Side-chain recognition between a nanobody and a bacterial cupin

The target was a bacterial protein containing a cupin type-2 domain.

Target sequence: MDKYLITREEIDTLTGISKTHFLNDNAKRSNKSLGDLTGLTGFGFHIIEVEPGRESSEFHKHYHEDECVYVLEGEATAKIGAHSYSIKAGDFIGYRAGGQAHSIENTGDTTLKCIVVGQRLDHDVGDYPNLQKRIYRQQGLPWNLVDIAAISEPKAGKKV

Starting nanobody: QVQLVESGGGLVQAGGSLRLSCAASGRTFSNYIMGWFRQAPGKEREFVAAINRLGTATYYADSVKGRFTISRDNAKNTVYLQMNSLKPEDTAVYYCAASQGEWRQARYKQGYDYWGQGTQVTVSS

Computed backbone of the complex, before any changes:
């Protein structure tokens, strides 16, 4: 575990990992996970590429983890809550924990290239509002995806 | 989908060395985090070592640090575990595993999607 520096030339020659989101077949991107390659564990740092017509993720929010995006190349449409925004190279989006659900679709004609940074806490909860599903992520356990309608909301016992 | 086959297990005296190999079949071996786990009779399967897709980061269980070395050869689709200074408590079935998940999950059995059948390592006193 001695690698700290990945040069621009090395990054350019990396094969990105093609990923399709498990809830959205159109959410397909290529990831170069530079944080993982250098042994970082506290957050993810990715160079992503999204082809025209594809999405970066399924529309979602995080309850505990901050996430952000910086556009390196291209242009796209970001949905944040009920609003859509045109984004282009040089733009920054901060997706604060507990904020509105979000996604990016490459509505341009060229590859969208972004830096994506996201916290990696021991625990996080995410919602997929368009699908009414919730994901629970706990370090060391499998991800749990549940239909929100199936969730029980018990209360802690209180002696009266 | 990837299939994993371990080899190189056997009987060795305490203080000896052994090198395990795990051959992967299937495409895109370089896309996988690779790990070694072990299970002694009556115990839970425990983490031993992991290596990221390019071999640029590793994890080791505290019990094996300084004695075991994980490595990979992506051209041969093979991951290795060099085990030195073996102790009787290293006796176990050793399993190779593969993951396309996050690096931080590589220390946990739940972070892995594919598993080999295991190879027996027995360290005699």
């Amino acid at each position: 575990m001695d690698k700290y520096l990945i040069t621009r030339e090395e990054i350019d020659t990396l094969t990105g990992i093609s990923k399709t989101h498990f809830l959205n077949d159109n959410a397909k991107r290529s990831n170069k996970s530079l944080g993982d390659l250098t042994g970082l564990t506290g957050f993810g740092f990715h160079i992503i590429e999204v082809e025209p017509g594809r999405e970066s993720s399924e529309f979602h929010k995080h309850y505990h983890e901050d996430e952000c995006v910086y556009v390196l190349e291209g242009e796209a449409t970001a949905k944040i809550g009920a609003h859509s925004y045109s984004i282009k190279a040089g733009d920054f989006i901060g997706y604060r924990a507990g904020g509105q659900a979000h996604s990016i679709e490459n509505t341009g004609d060229t590859t969208l290239k972004c830096i994506v940074v996201g916290q990696r806490l021991d625990h996080d909860v995410g919602d997929y509002p368009n699908l009414q599903k919730r994901i629970y992520r706990q370090q060391g356990l499998p991800w749990n995806l549940v239909d929100i309608a199936a969730i029980s909301e018990p209360k802690a016992g209180k002696k009266v | 989908q990837v299939q994993l086959v371990e080899s190189g297990g056997g009987l060795v005296q305490a203080g000896g060395s052994l090198r395990l190999s795990c051959a992967a079949s299937g495409r895109t071996f370089s896309n996988y985090i690779m790990g070694w786990f072990r299970q002694a009779p009556g115990k839970e399967r425990e983490f031993v070592a992991a290596i990221n897709r390019l071999g640029t980061a590793t994890y080791y269980a505290d019990s094996v640090k300084g004695r075991f070395t994980i490595s990979r050869d992506n051209a041969k689709n093979t991951v290795y575990l060099q085990m030195n200074s073996l102790k009787p408590e290293d006796t176990a079935v050793y399993y190779c595993a593969a993951s396309q998940g996050e690096w931080r999950q590589a220390r946990y059995k739940q972070g892995y999607d594919y598993w080999g059948q295991g190879t027996q390592v027995t360290v005699s006193s």

The site combined a short helix (Asp36 to Thr38), strand residues such as Ile17, and loops that included Thr41, Arg120, Leu121 and Gln139 to Pro142. Both chains are numbered sequentially, without an antibody numbering scheme. All structures and binding effects described here were computed, and none was measured. Each trial altered the nanobody and was compared with the parent sequence, the best design up to that point.

The first trial combined Asn52Trp + Glu102Gln + Arg104Glu. In CDR2, Asn52 hydrogen-bonded to the backbone of the target's Asp36. In CDR3, Glu102 lay against the target's Arg120, while Arg104 touched Thr41 and bonded to the backbone of Arg120 and Leu121, despite the nearby positive charges of Arg120 and Arg137. Predicted affinity decreased. No reliable pose emerged, and the loss could not be assigned to any one swap.

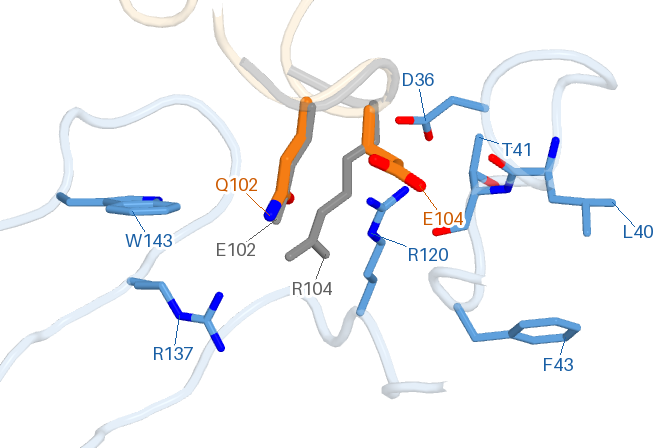
Arg104Glu and Glu102Gln, overlaid on the earlier pose near the target's Asp36, Thr41 and Arg120, with old side chains gray, new ones orange and target residues blue. Dashes in these pictures mark polar contacts in a single prediction; the text follows the consensus of the predictions, so the two can differ.

Tyr108Arg replaced a CDR3 ring that rested on the target's Gln139 and Gly140. The swap was predicted to weaken binding. The variant's placement was uncertain, but a flexible, charged chain may cover this loop less well than a flat ring.

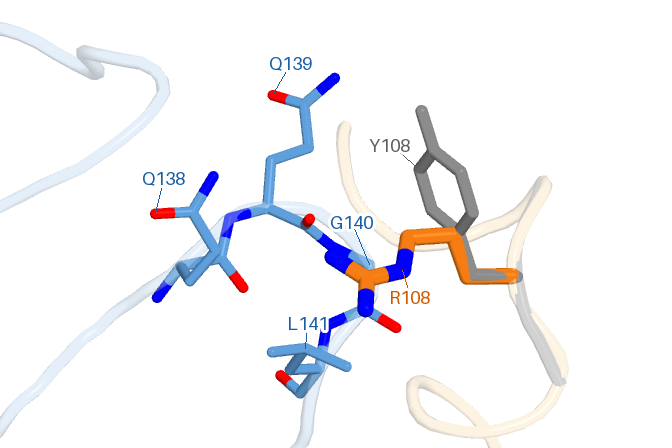
Tyr108Arg, overlaid on the earlier pose beside the target's Gln139 and Gly140.

Arg104Gln removed the charge from the residue bonded to the target's Arg120 and Leu121 backbone. It was predicted to be harmful, and gave no dependable pose. Arginine's reach and hydrogen-bond donors apparently outweighed any repulsion from the target's arginines.

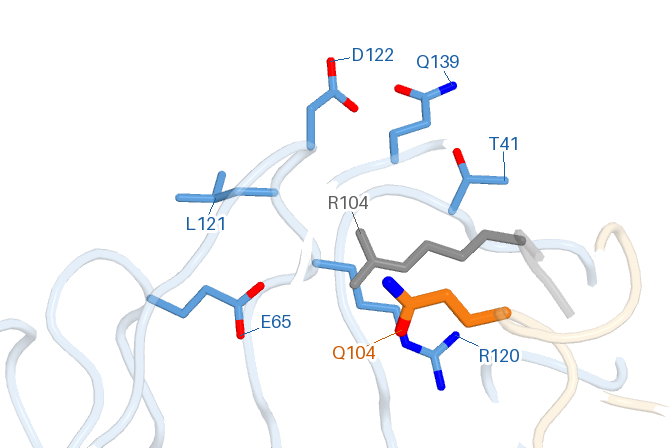
Arg104Gln with the target's Thr41, Arg120 and Leu121.

Arg104Asn put a shorter amide in place of the same backbone-bonding arginine. Predicted affinity fell. The complex could not be modelled with confidence, though asparagine was probably too short to make the same bonds.

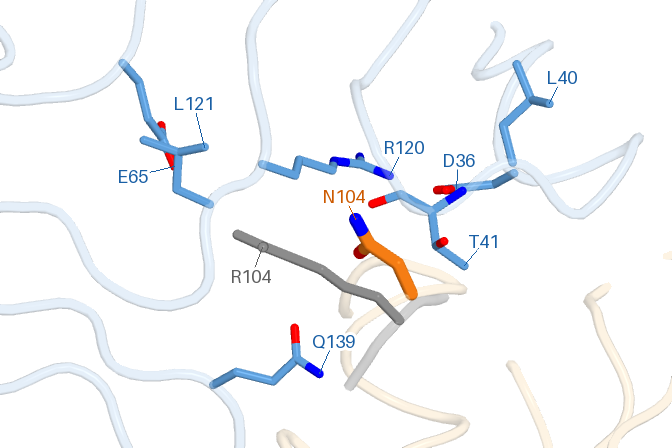
Arg104Asn, overlaid on the earlier pose near the target's Thr41, Arg120 and Leu121.

Gln105His changed a CDR3 residue that only grazed the target's Gln139 and Gly140. The prediction was deleterious. No clear binding arrangement resulted, and such faint original contacts did not explain why.

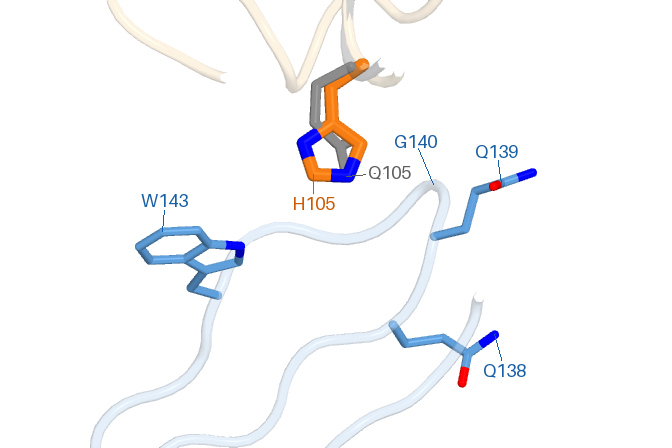
Gln105His beside the target's Gln139 and Gly140.

Trp103Lys exchanged the CDR3 indole that lay over the target's Asp36 and Gly39. This was predicted to weaken binding and left the pose unresolved. Although lysine might have paired with the aspartate, the patch seemed to prefer a broad ring, which can lie close to the exposed backbone of a glycine.

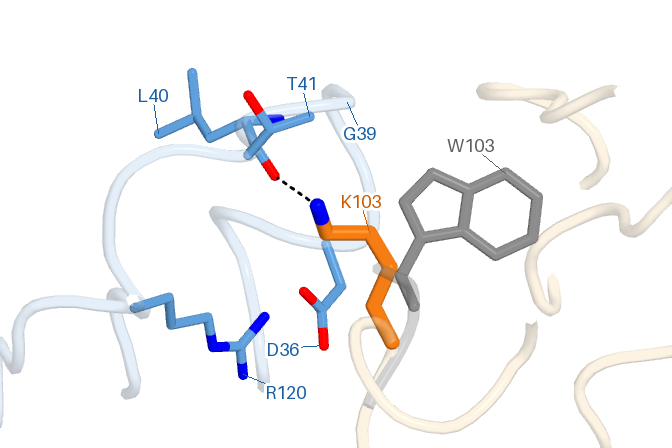
Trp103Lys near the target's Asp36 and Gly39.

Gln110His altered a CDR3 residue in contact with the target's Leu141 and Pro142. Predicted affinity increased, and the swap entered the parent sequence. Histidine kept both contacts, added Gly140 and hydrogen-bonded to the Leu141 backbone. Elsewhere, the backbone of Trp103 gained a bond to the target's Asp36, while Tyr108 lost touch with Gln139. Imidazole probably suited this loop by offering a flat face and a polar edge together.

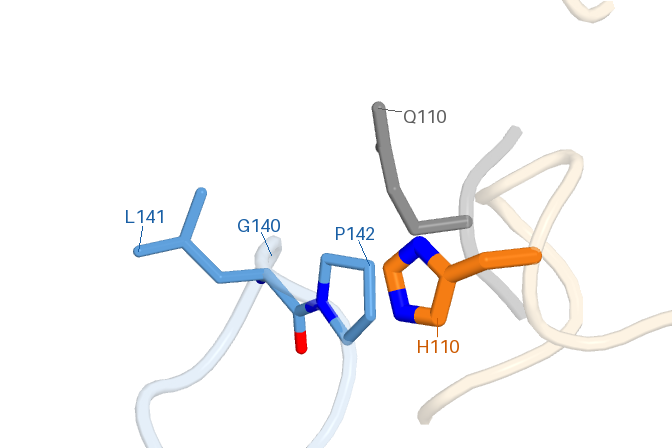
Gln110His against the target's Gly140, Leu141 and Pro142.

Gly55Asp added a side chain in CDR2, where glycine made a backbone-to-backbone hydrogen bond with the target's Met1. The swap was predicted to be beneficial and was carried forward. Aspartate merely brushed Met1. The nanobody's Thr56 settled against the target's Leu37, while Arg53 lost its bond to the Thr15 backbone and its contact with Ile17. These mixed changes offered no clear reason for the gain.

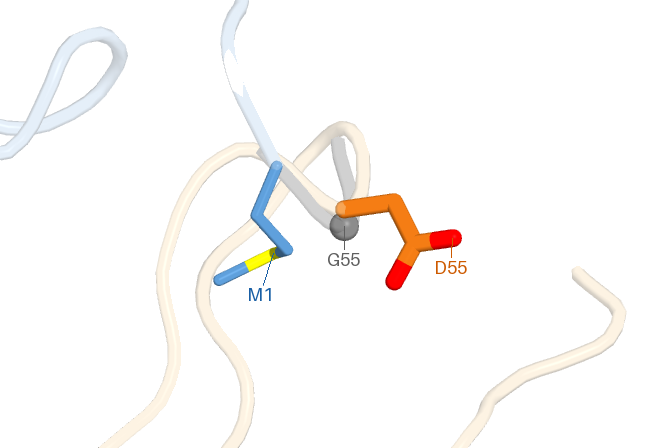
Gly55Asp next to the target's Met1.

Tyr108Arg was tried on this parent sequence, in which the tyrosine rested only on the target's Gly140. Predicted affinity dropped sharply, with no trustworthy pose. Both trials of this swap suggested that the ring mattered more than its small footprint implied.

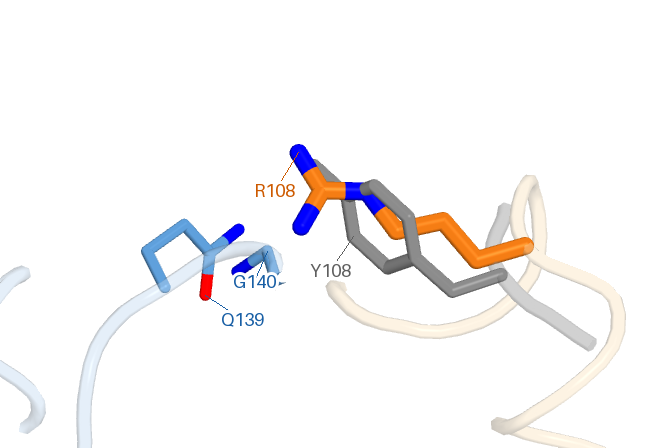
Tyr108Arg near the target's Gln139 and Gly140.

His110Asn replaced the ring that spanned the target's Gly140 to Pro142 and bonded to the Leu141 backbone. It was predicted to be harmful. Asparagine preserved that bond and touched Leu141 and Pro142, but lost Gly140, and Asn52 lost a bond to the target's Leu37 backbone. Since neither glutamine nor asparagine covered Gly140, histidine's advantage plausibly lay in its ring.

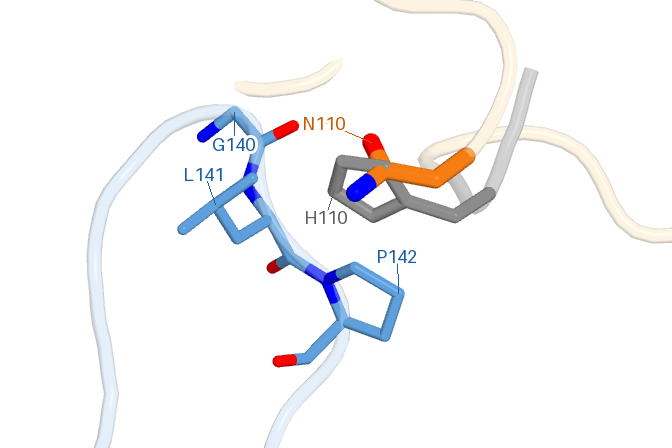
His110Asn with the target's Gly140, Leu141 and Pro142.

The next trial joined Asp55Asn + Glu102Asp + Arg104Ile. Asp55 skimmed the target's Met1, Glu102 formed a salt bridge with Arg120, and Arg104 bonded to Arg120, Leu121 and Gln139. Together the swaps were predicted to weaken binding. Asn55 lay more fully against Met1, and Asp102 kept the salt bridge but sat near the like charge of the target's Asp36. Ile104 touched only Arg120 and made no hydrogen bonds. Either of the last two changes could have contributed.

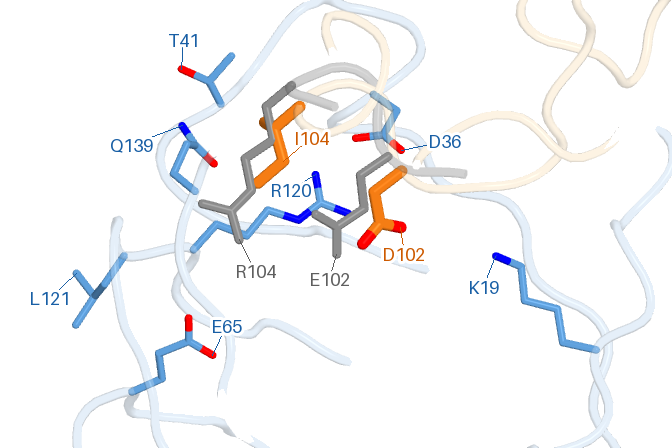
Arg104Ile and Glu102Asp among the target's Asp36, Thr41, Arg120 and Leu121.

Asn52Tyr + Asp55Asn + Glu102Asp revisited the light Met1 contact and the Arg120 salt bridge, and also replaced the asparagine bonded to the backbone of the target's Asp36 and Leu37. A large decrease in affinity was predicted, and the nanobody found no convincing placement. Tyrosine may have been too bulky beside the helix, but it was not tested alone.

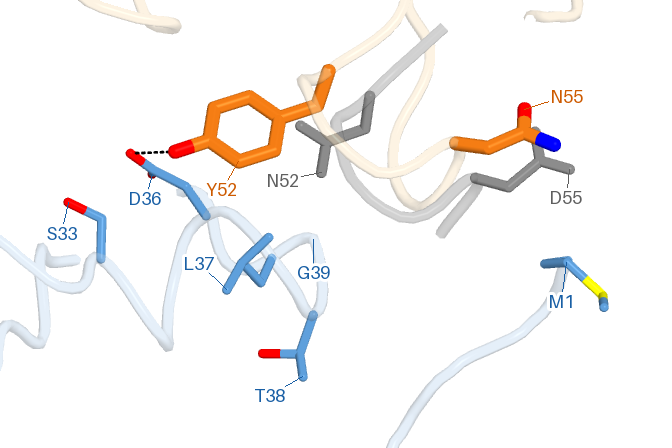
Asn52Tyr and Asp55Asn near the target's Met1, Asp36 and Leu37.

Asn52Gln + Leu54Val + Arg107Lys made three conservative swaps. Asn52 bonded to the target's helix backbone, Leu54 leaned on Leu37, and Arg107 made glancing contact with Gln139. The set was predicted to be strongly deleterious. With no reliable pose, one could only infer that a longer amide or shorter hydrophobic chain might have spoiled the fit to the helix.

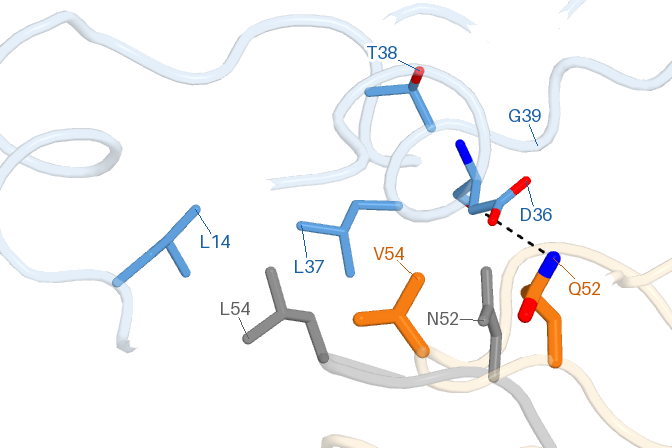
Asn52Gln and Leu54Val beside the target's Leu14, Asp36 and Leu37.

Gln105Asn shortened a residue that by then hydrogen-bonded to the target's Gln139. The predicted effect was neutral, and the parent sequence stayed unchanged. Asparagine made no lasting target contact, and Asn52 lost its bond to the Leu37 backbone. The bond to Gln139 was probably worth little, as is common where water can substitute.

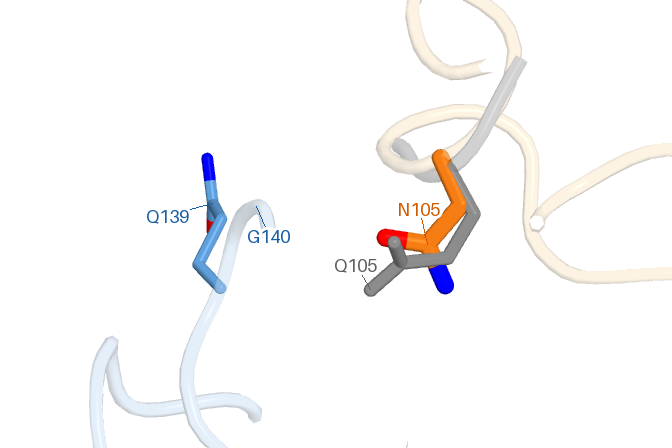
Gln105Asn near the target's Gln139 and Gly140.

Arg53Ala trimmed a CDR2 side chain that lay against the target's Leu37. It was predicted to strengthen binding and was retained. Alanine scarcely reached Leu37, but Leu54 gained contact with the target's Ile6, and Thr56 shifted from Leu37 to Thr38. Removing a long, charged chain from a hydrophobic patch may have let its neighbours seat better.

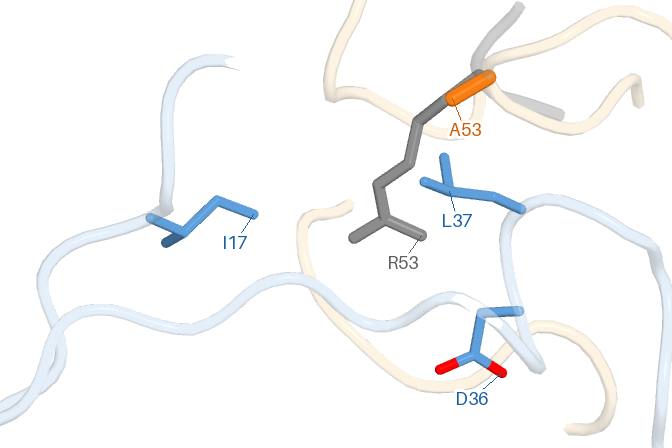
Arg53Ala near the target's Ile17, Asp36 and Leu37.

Arg104Val placed a small branched residue where arginine touched the target's Thr41 and bonded to Arg120, Leu121 and Gln139. Predicted affinity decreased. Valine kept only the Thr41 contact, though Tyr108 regained Gln139. As with the other replacements here, the likely cost was arginine's far-reaching hydrogen bonding.

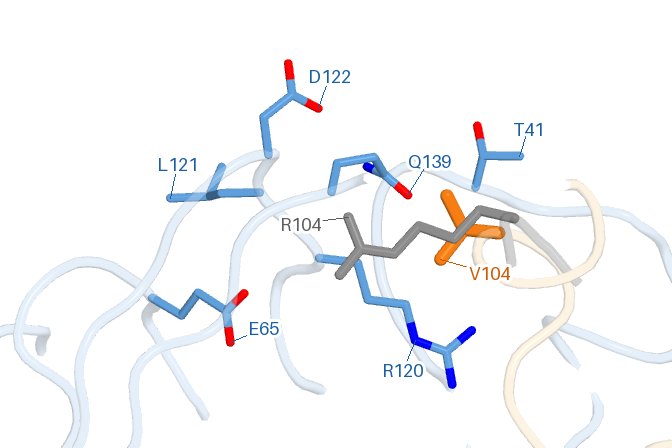
Arg104Val with the target's Thr41, Arg120, Leu121 and Gln139.

Asn31Thr + Ser99Thr + Gly111Phe spanned CDR1 and CDR3. Asn31 bonded to the backbone of the target's Thr15 and touched Ile17, whereas Ser99 and Gly111 had no persistent target contact. The combination was predicted to be helpful and was kept. Thr31 lay against Thr15 and Ile17 without the bond, Thr99 remained out of contact, and Phe111 covered Gly140 and Leu141. Leu54 moved from the target's Ile6 to Leu14, and Gln105 lost its bond to Gln139. Added nonpolar contact was a plausible cause, though no swap was isolated.

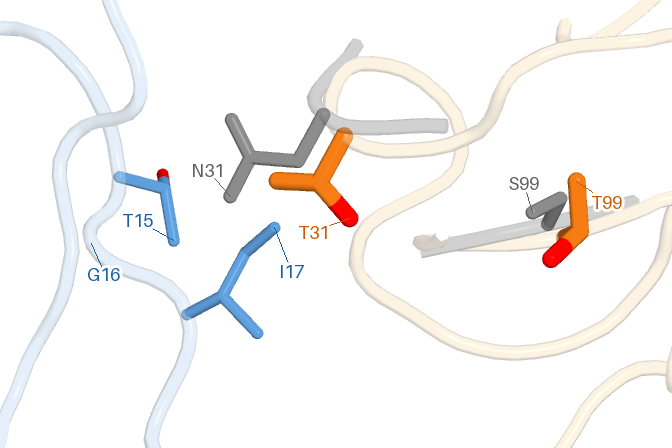
Asn31Thr and Ser99Thr, shown with the target's Thr15, Gly16 and Ile17.

The best design overall carried Asn31Thr + Arg53Ala + Gly55Asp + Ser99Thr + Gln110His + Gly111Phe. It was predicted to bind far better than the starting nanobody, with a confidently modelled interface.

Final nanobody: QVQLVESGGGLVQAGGSLRLSCAASGRTFSTYIMGWFRQAPGKEREFVAAINALDTATYYADSVKGRFTISRDNAKNTVYLQMNSLKPEDTAVYYCAATQGEWRQARYKHFYDYWGQGTQVTVSS

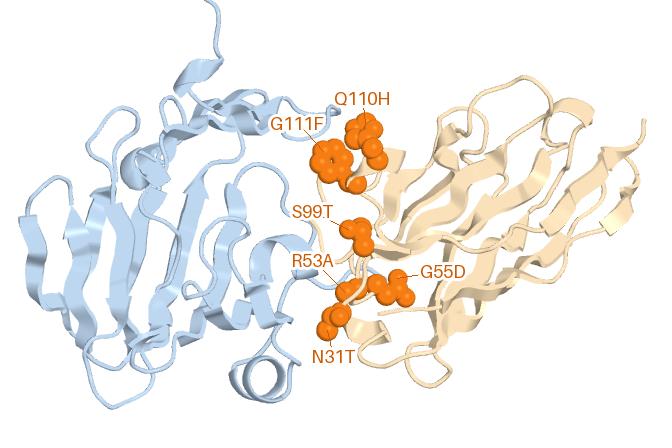
The final complex, with the target pale blue, the nanobody pale orange and side chains that differ from the start as orange spheres.

The predictions favored a binder that hydrogen-bonded to exposed target backbone and covered nearby surfaces with rings. Arg104 was preferred for reaching the backbone of the target's Arg120 and Leu121, despite the like charge, with Glu102 alongside forming a salt bridge to Arg120. At the target's helix, the favored arrangement had Trp103 over Asp36 and Gly39, Asn52 and Thr56 bonded to backbone, Leu54 against Leu37, and a small residue at binder position 53. The target's Gly140 to Pro142 loop suited Tyr108 and His110. Asp55 was favored for unclear reasons, while Phe111 on that loop and Thr31 near the target's Ile17 were supported only as part of a combination.

The predictions disfavored shorter replacements for Arg104, basic chains in place of Trp103 or Tyr108, amides at binder position 110, and histidine at 105. Enlarging Asn52 also looked unfavorable, although it was only ever changed alongside other residues.